# Mutating a nanobody against a bacterial damage-inducible protein

Target, a bacterial damage-inducible protein: MLQPVYRKKFTKDYKRMQKRGKNIKKLKTIVSTLVKGKSLDRKFLDHTLKGEYSDCRECHIEPDWLLVYMIKNPHIIFIRTGSHADLFKKI

Starting nanobody (both chains numbered sequentially): QWQLVESGGGLVQAGGSLRLSCTASGFIFSILVLGWYRQTAGNEREWVAFINVDGRTYYADSVKGRFTISRDNAKNTVYLQMNSLKPEDTAVYYCAAADLVELENSWGQGTPVTVSS

Computed backbone of the complex, before any changes:
């Protein structure tokens, strides 16, 4: 079991997704699996990221609902969650 | 509303001992992952120790063998027993909780520890 760290932005992000009517139980289920150190089902498309989030992993809670996190043993750090536009909008 | 209150900090001579306590309220204590961090002026918080819901403990290399984290779920309290204290252990010590249900971290106010030579 890993020690979870929820970044302040992550907490704001998921509360925004809840306000949009997204099913937060989906997020909590994935977070629980990751905190236990267990592998995600392949359908969640878990993979590493590049660029700004280069030390991070990303998985898809839904096709346009992402979870960005990082594992630094014994910690797991939850960084961001939201749509592609939410997380990667630059212009 | 969630509260973490630290106590037990103070001034102690090198080689001495202190026991820090942190009492949690407004939480379901048994689902908390509890930890201790410390901070010196101008630096980021440094992880010291944490204890999982199953009682398994983890320590930073700098404190292994000298510090012991424990929890008492009946008293909603986490402890840090600090032995063989060194001047380098001087910091403000923070209790932290990671809530597995609300997906949120909480911090105490901090308790200062000064270890004199």
């Amino acid at each position: 079991m890993l020690q979870p760290v929820y970044r302040k932005k992550f907490t704001k992000d998921y509360k925004r997704m809840q306000k949009r009517g997204k099913n937060i139980k989906k997020l909590k289920t994935i977070v629980s699996t990751l905190v236990k150190g267990k592998s995600l089902d392949r359908k969640f498309l878990d993979h590493t990221l590049k660029g700004e989030y280069s030390d991070c992993r990303e998985c898809h809670i839904e096709p346009d609902w992402l979870l960005v996190y990082m594992i630094k043993n014994p910690h797991i750090i939850f960084i961001r969650t939201g749509s592609h536009a939410d997380l990667f909008k630059k212009i | 509303q969630w509260q973490l209150v630290e106590s037990g900090g103070g001034l102690v001579q090198a080689g001495g001992s202190l026991r820090l306590s942190c009492t949690a309220s407004g939480f379901i204590f048994s689902i908390l992952v509890l930890g201790w961090y410390r901070q010196t002026a101008g630096n980021e918080r440094e992880w010291v120790a944490f204890i999982n819901v199953d009682g398994r403990t983890y320590y930073a290399d700098s404190v292994k063998g000298r510090f012991t984290i424990s929890r008492d779920n009946a008293k909603n309290t986490v402890y840090l027993q600090m032995n063989s204290l060194k001047p380098e252990d001087t910091a403000v010590y923070y209790c932290a909780a990671a809530d597995l249900v609300e997906l949120e971290n909480s911090w105490g106010q901090g308790t200062p520890v000064t270890v004199s030579s």

Every structure and every effect on binding described here comes from computation, not from an experiment.

1. Q: What does V101D, in the binder's CDR3 loop, do? A: The modelled interface holds level, and the starting design remains the baseline. Aspartate keeps valine's backbone hydrogen bond to K28, in a target helix, and adds a salt bridge to it, while binder Y58 gains a hydrogen bond to the backbone of target M1. The charge pair may only repay the cost of shedding water.

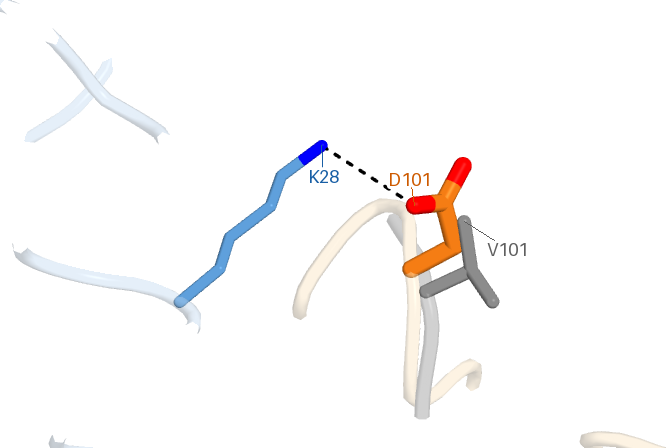
V101D beside target K28, with the old side chain gray, the new one orange and the target blue. The close-ups each come from a single predicted structure, whose polar contacts are dashed; the text follows the consensus of the predictions, so the two can differ.

2. Q: How does L100I+L103F+N105D, all in CDR3, fare? A: It underperforms in silico and is dropped. In the baseline, binder L103 nestles against target Y6, Y14, K28 and V31, binder N105 hydrogen-bonds to the backbone of target Y6, and binder L100 makes only glancing contact. The variant cannot be placed reliably, so a crowded ring at 103 or a lost donor at 105 is only a possible cause.

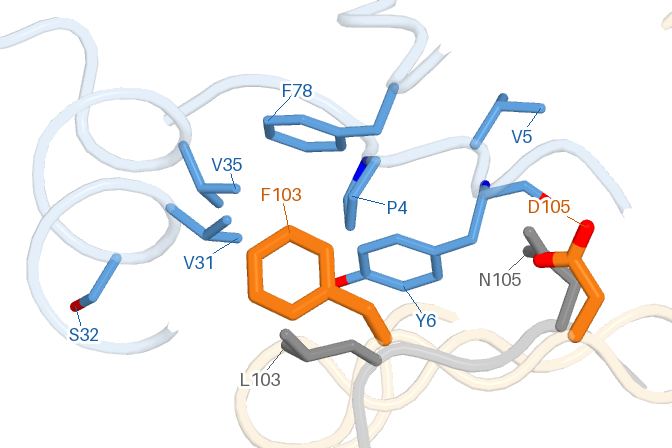
L103F+N105D overlaid on the baseline pose, near target P4, V5, Y6 and V31.

3. Q: What about F50P+L103V+N105T? A: The modelled interface deteriorates sharply, leaving no dependable pose. Binder F50, in CDR2, ordinarily rests against target Q3 and P74. Proline removes that aromatic surface and could distort the backbone, but both CDR3 contact residues also change, so the blame cannot be divided.

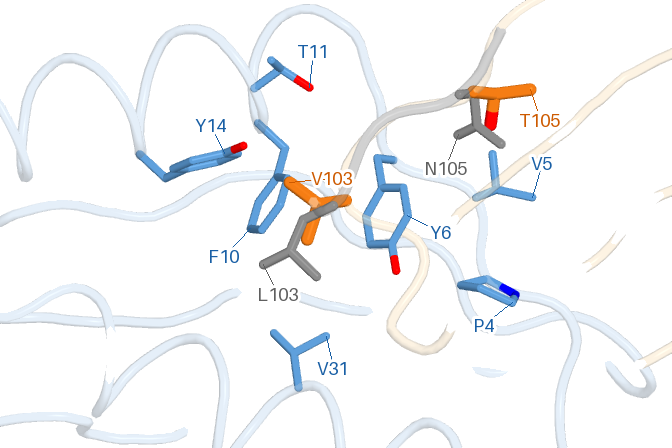
L103V+N105T overlaid on the baseline pose, near target V5, Y6, Y14 and V31.

4. Q: What follows from V33T+L100I+N105D? A: This variant underperforms badly in silico, and its placement is uncertain. In the baseline, V33 of the binder's CDR1 lies against target P4. Threonine would bring a hydroxyl to that nonpolar ring, although either CDR3 mutation could also be responsible.

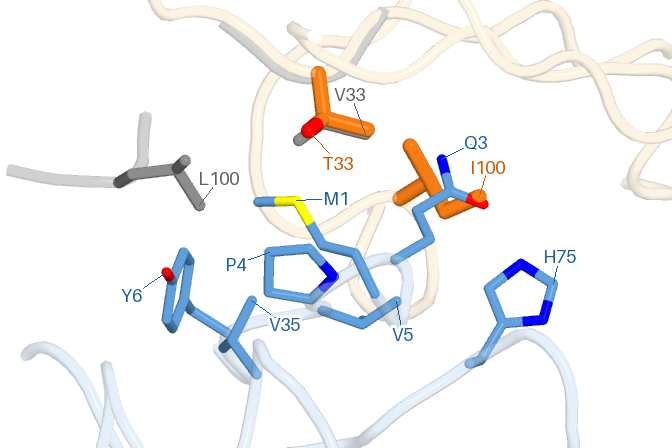
V33T+L100I overlaid on the baseline pose, near target Q3, P4, Y6 and V35.

5. Q: What happens with two new acids in CDR3, V101E+N105D? A: The modelled interface deteriorates greatly, with no trustworthy pose. An acid at binder position 101 is tolerated in variant 1, which casts suspicion on N105D without isolating it. Asparagine can donate a hydrogen bond to the target's backbone, whereas charged aspartate can only accept.

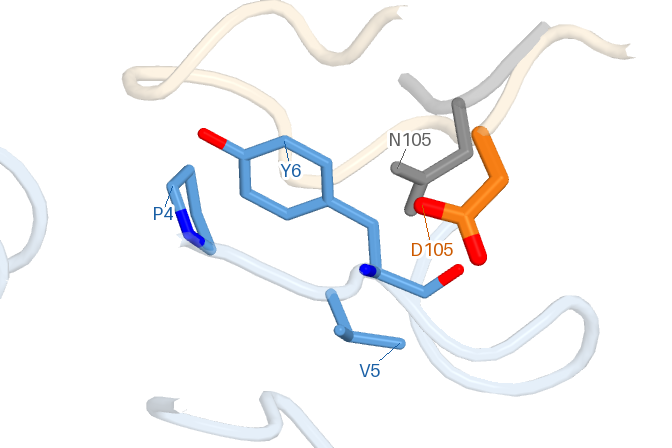
N105D overlaid on the baseline pose, beside target P4, V5 and Y6.

6. Q: How does D99Q+L103V compare with the baseline? A: In silico it underperforms by a wide margin and finds no clear pose. Binder D99 only grazes target Y6, whereas binder L103 reaches both that strand residue and the target's helices. Shortening the leucine seems the likelier cause.

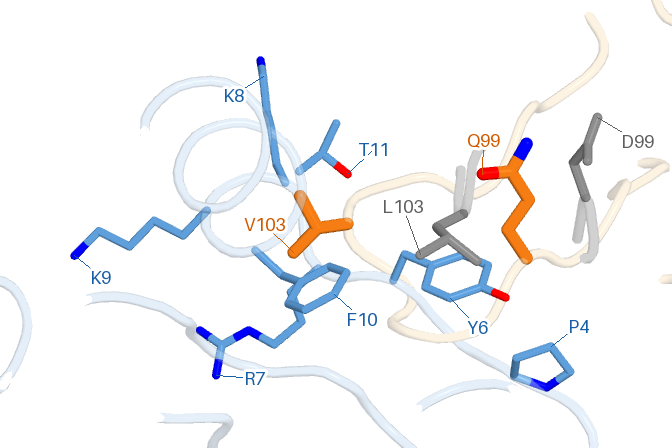
D99Q+L103V overlaid on the baseline pose, near target Y6, R7, F10 and T11.

7. Q: And L103V alone? A: The modelled interface deteriorates severely, and the binder can no longer be placed with confidence. Valine is still hydrophobic, but it is shorter and branches closer to the backbone. It probably cannot fill the space among target Y6, Y14, K28 and V31, which could also account for variants 3 and 6.

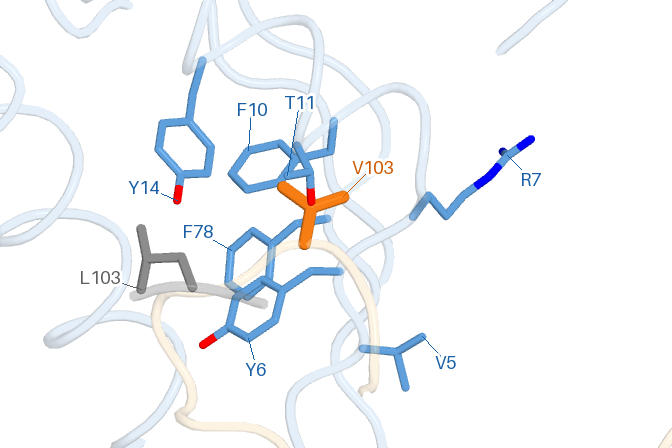
L103V overlaid on the baseline pose, near target Y6, F10, T11 and Y14.

8. Q: What does N52G do in CDR2? A: The modelled interface improves, and this variant becomes the baseline. Asparagine leans on target M1, whereas glycine hardly meets it, and binder Y58 gains a hydrogen bond to that residue's backbone. The same bond brings no net benefit in variant 1, so extra room for the target's N-terminus or a freer loop may matter more.

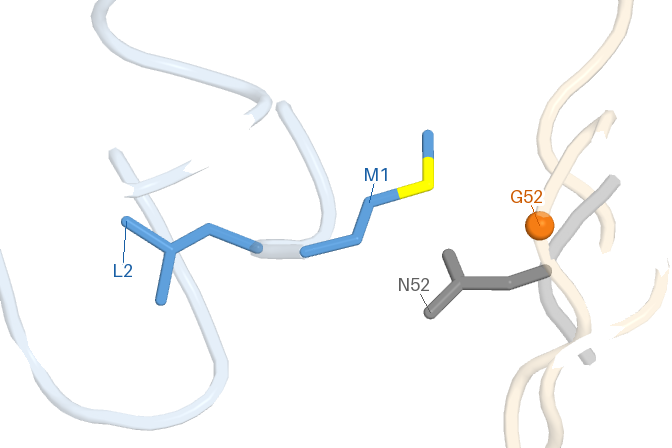
N52G beside target M1 and L2.

9. Q: With G52 in place, what comes of Y58R+V101Y+E104L? A: The variant underperforms heavily in silico, and its pose is unresolved. It replaces the binder tyrosine that holds target M1, adds a bulky ring near target K28, and removes an acid near target K15. Any of these could contribute.

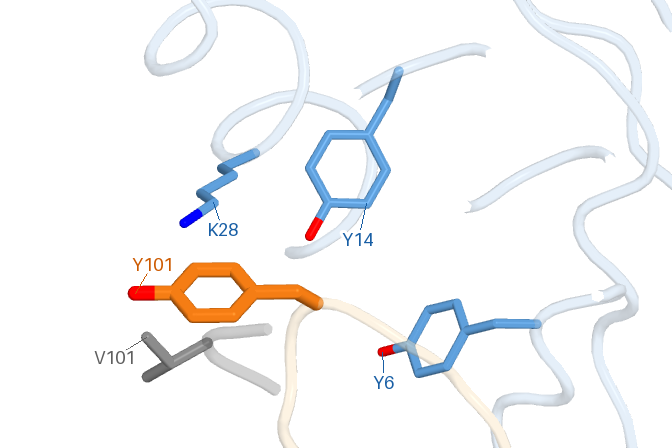
V101Y overlaid on the baseline pose, near target Y6, Y14 and K28.

10. Q: What does the charge reversal E104R do? A: The modelled interface is essentially unchanged, so the baseline stands. Glutamate at this CDR3 position only brushes target Y6, T11 and K15, and arginine only brushes Y6. Such a peripheral site plausibly accepts either charge.

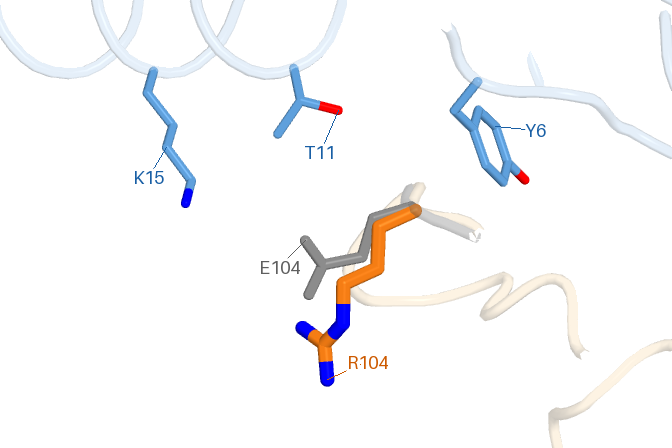
E104R near target Y6, T11 and K15.

11. Q: How does I31V, in CDR1, fare? A: It outperforms the baseline in silico and is carried forward. Neither side chain keeps steady contact with the target, so direct contacts do not explain the gain. A salt bridge appears between binder E104 and target K15, perhaps through a small shift of the loops.

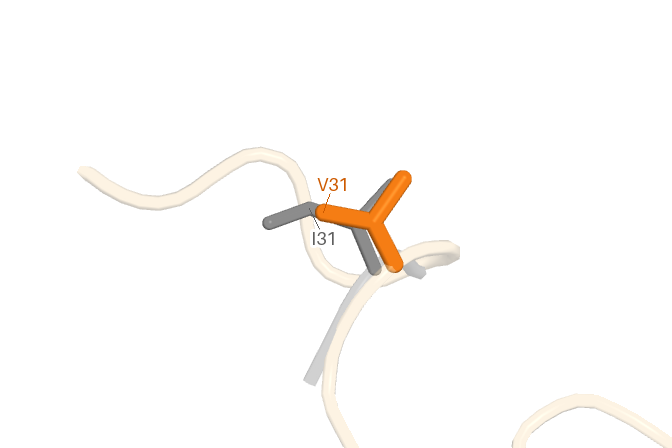
I31V, with no target residue near enough to draw.

12. Q: What is the effect of Y58I+E104R? A: The modelled interface improves, and both mutations join the baseline. Binder position 58, in CDR2, trades its hydrogen bond and packing with target M1 for nonpolar contact with target P74, while binder position 104 loses its salt bridge to target K15 and its packing against T11. Among other shifts, binder F50 moves from target L2 to H75, and binder L100 meets target V35. Better packing may outweigh the lost polar bonds, but neither mutation is tested alone on this baseline.

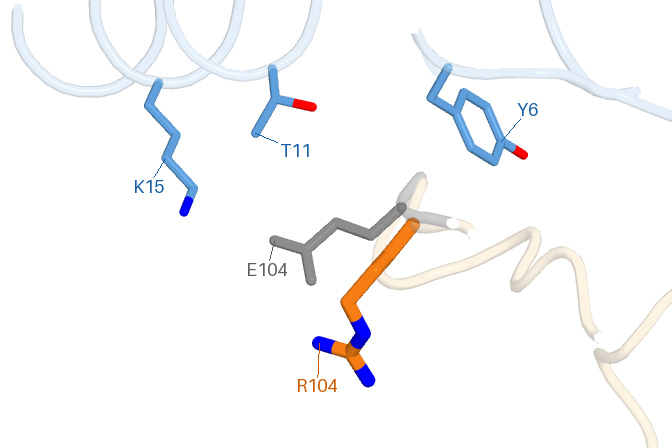
E104R beside target Y6, T11 and K15.

13. Q: Where does G55S+V101D+E102R lead? A: It outperforms the baseline in silico and replaces it. Binder D101 adds a salt bridge to its backbone bond with target K28, binder R102 preserves the backbone bond to target Y14, and binder position 55 still has no steady contact. Since V101D alone is neutral in variant 1, the salt bridge cannot simply take the credit.

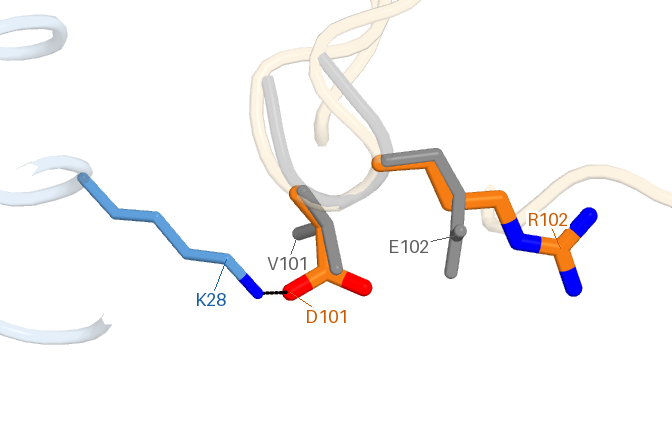
V101D+E102R beside target K28.

14. Q: What about V33I+N105G? A: The modelled interface deteriorates steeply, and no reliable pose emerges. In this baseline, binder N105 hydrogen-bonds to the backbone of target P4 and Y6, and glycine has no side chain to do so. Isoleucine at binder position 33 might also crowd target Q3 and P4.

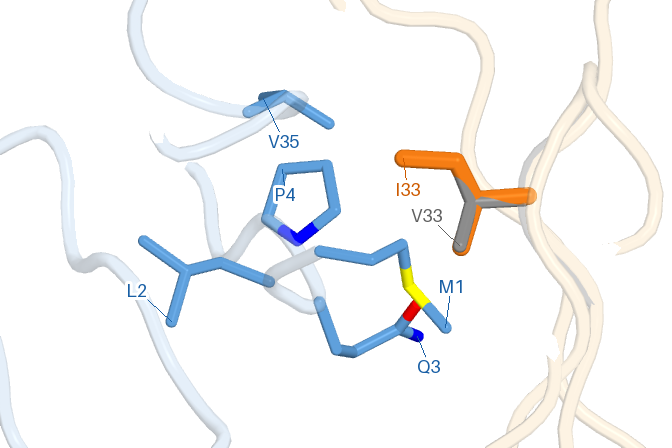
V33I overlaid on the baseline pose, near target M1, Q3 and P4.

15. Q: What does N105S do by itself? A: It greatly underperforms in silico. Serine bonds to the backbone of target P4 and packs there, but the bond to target Y6 disappears. Despite new contacts elsewhere, binder V33 leaves target Q3 and P4, and binder Y37 loses its bond to target H75. Asparagine's longer amide, both donor and acceptor, probably aligns the target strand in a way a hydroxyl cannot.

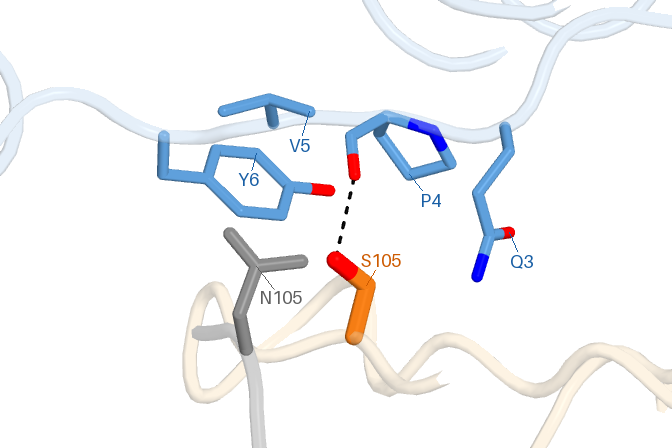
N105S beside target Q3, P4, V5 and Y6.

16. Q: How does R56S+A98G turn out? A: In silico it roughly matches the baseline and is not kept. Binder position 56 only skims the target with either residue. Glycine at binder position 98 gives up a methyl group's packing against target P4, which seems dispensable, at least in this pairing.

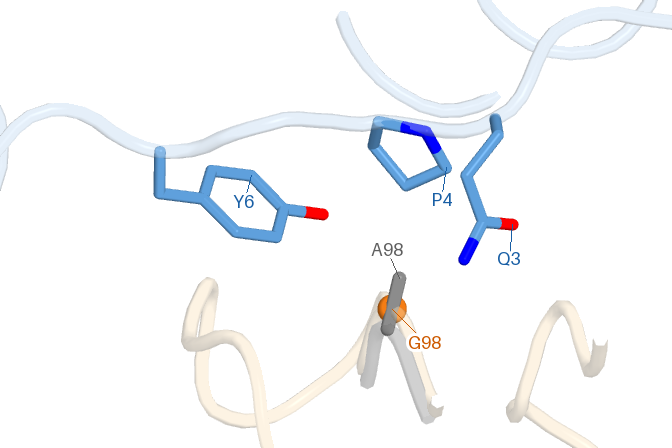
A98G beside target Q3, P4 and Y6.

17. Q: What results from V33T+I51T+N105S? A: The modelled interface deteriorates sharply. Binder T33 exchanges packing against target Q3 and P4 for a hydrogen bond to Q3, and binder position 51 loses a faint contact with target M1. Binder S105 now bonds to the backbone of target Y6 but not P4. Serine again fails to span both, and variant 15 suggests that this mutation could suffice for the loss.

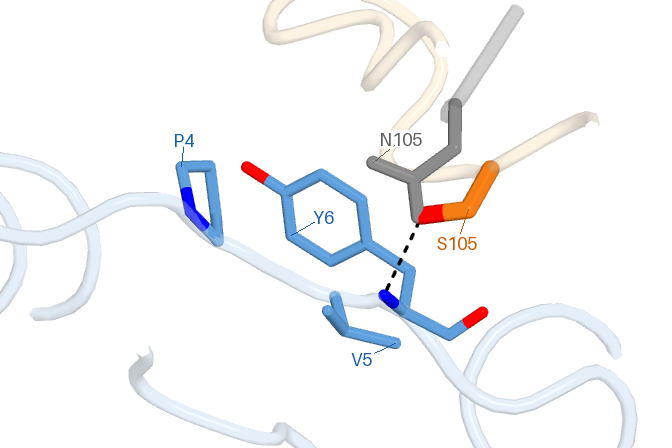
N105S beside target P4, V5 and Y6.

The best design is variant 13, which carries I31V+N52G+G55S+Y58I+V101D+E102R+E104R. It far outperforms the start in silico, and its interface is confidently predicted.

Final sequence: QWQLVESGGGLVQAGGSLRLSCTASGFIFSVLVLGWYRQTAGNEREWVAFIGVDSRTIYADSVKGRFTISRDNAKNTVYLQMNSLKPEDTAVYYCAAADLDRLRNSWGQGTPVTVSS

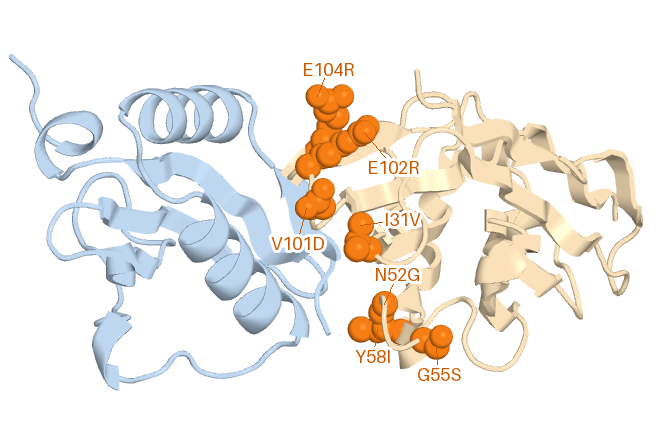
The final complex, with the target pale blue, the binder pale orange and the mutated side chains as orange spheres.

The predictions favor a binder that keeps two CDR3 anchors. Leucine at 103 supplies hydrophobic reach among target Y6, F10, Y14, L27 and K28, and asparagine at 105 supplies an amide that spans the backbone of target P4 and Y6. Nearby, binder positions 99, 101 and 102 make backbone hydrogen bonds, and either charge can be accommodated at 102 and 104.

Around these anchors, the favored design has mostly nonpolar or aromatic side chains: binder V33 against target Q3 and P4, binder W47 and F50 against target P74 and H75, binder L100 against target V35, and binder I58, in the final model, against target M1. Binder Y37 adds a hydrogen bond to target H75. The predictions also prefer glycine at binder position 52 and valine at 31, though neither makes firm contact. Above all, they argue against shortening binder L103 or replacing the amide of N105.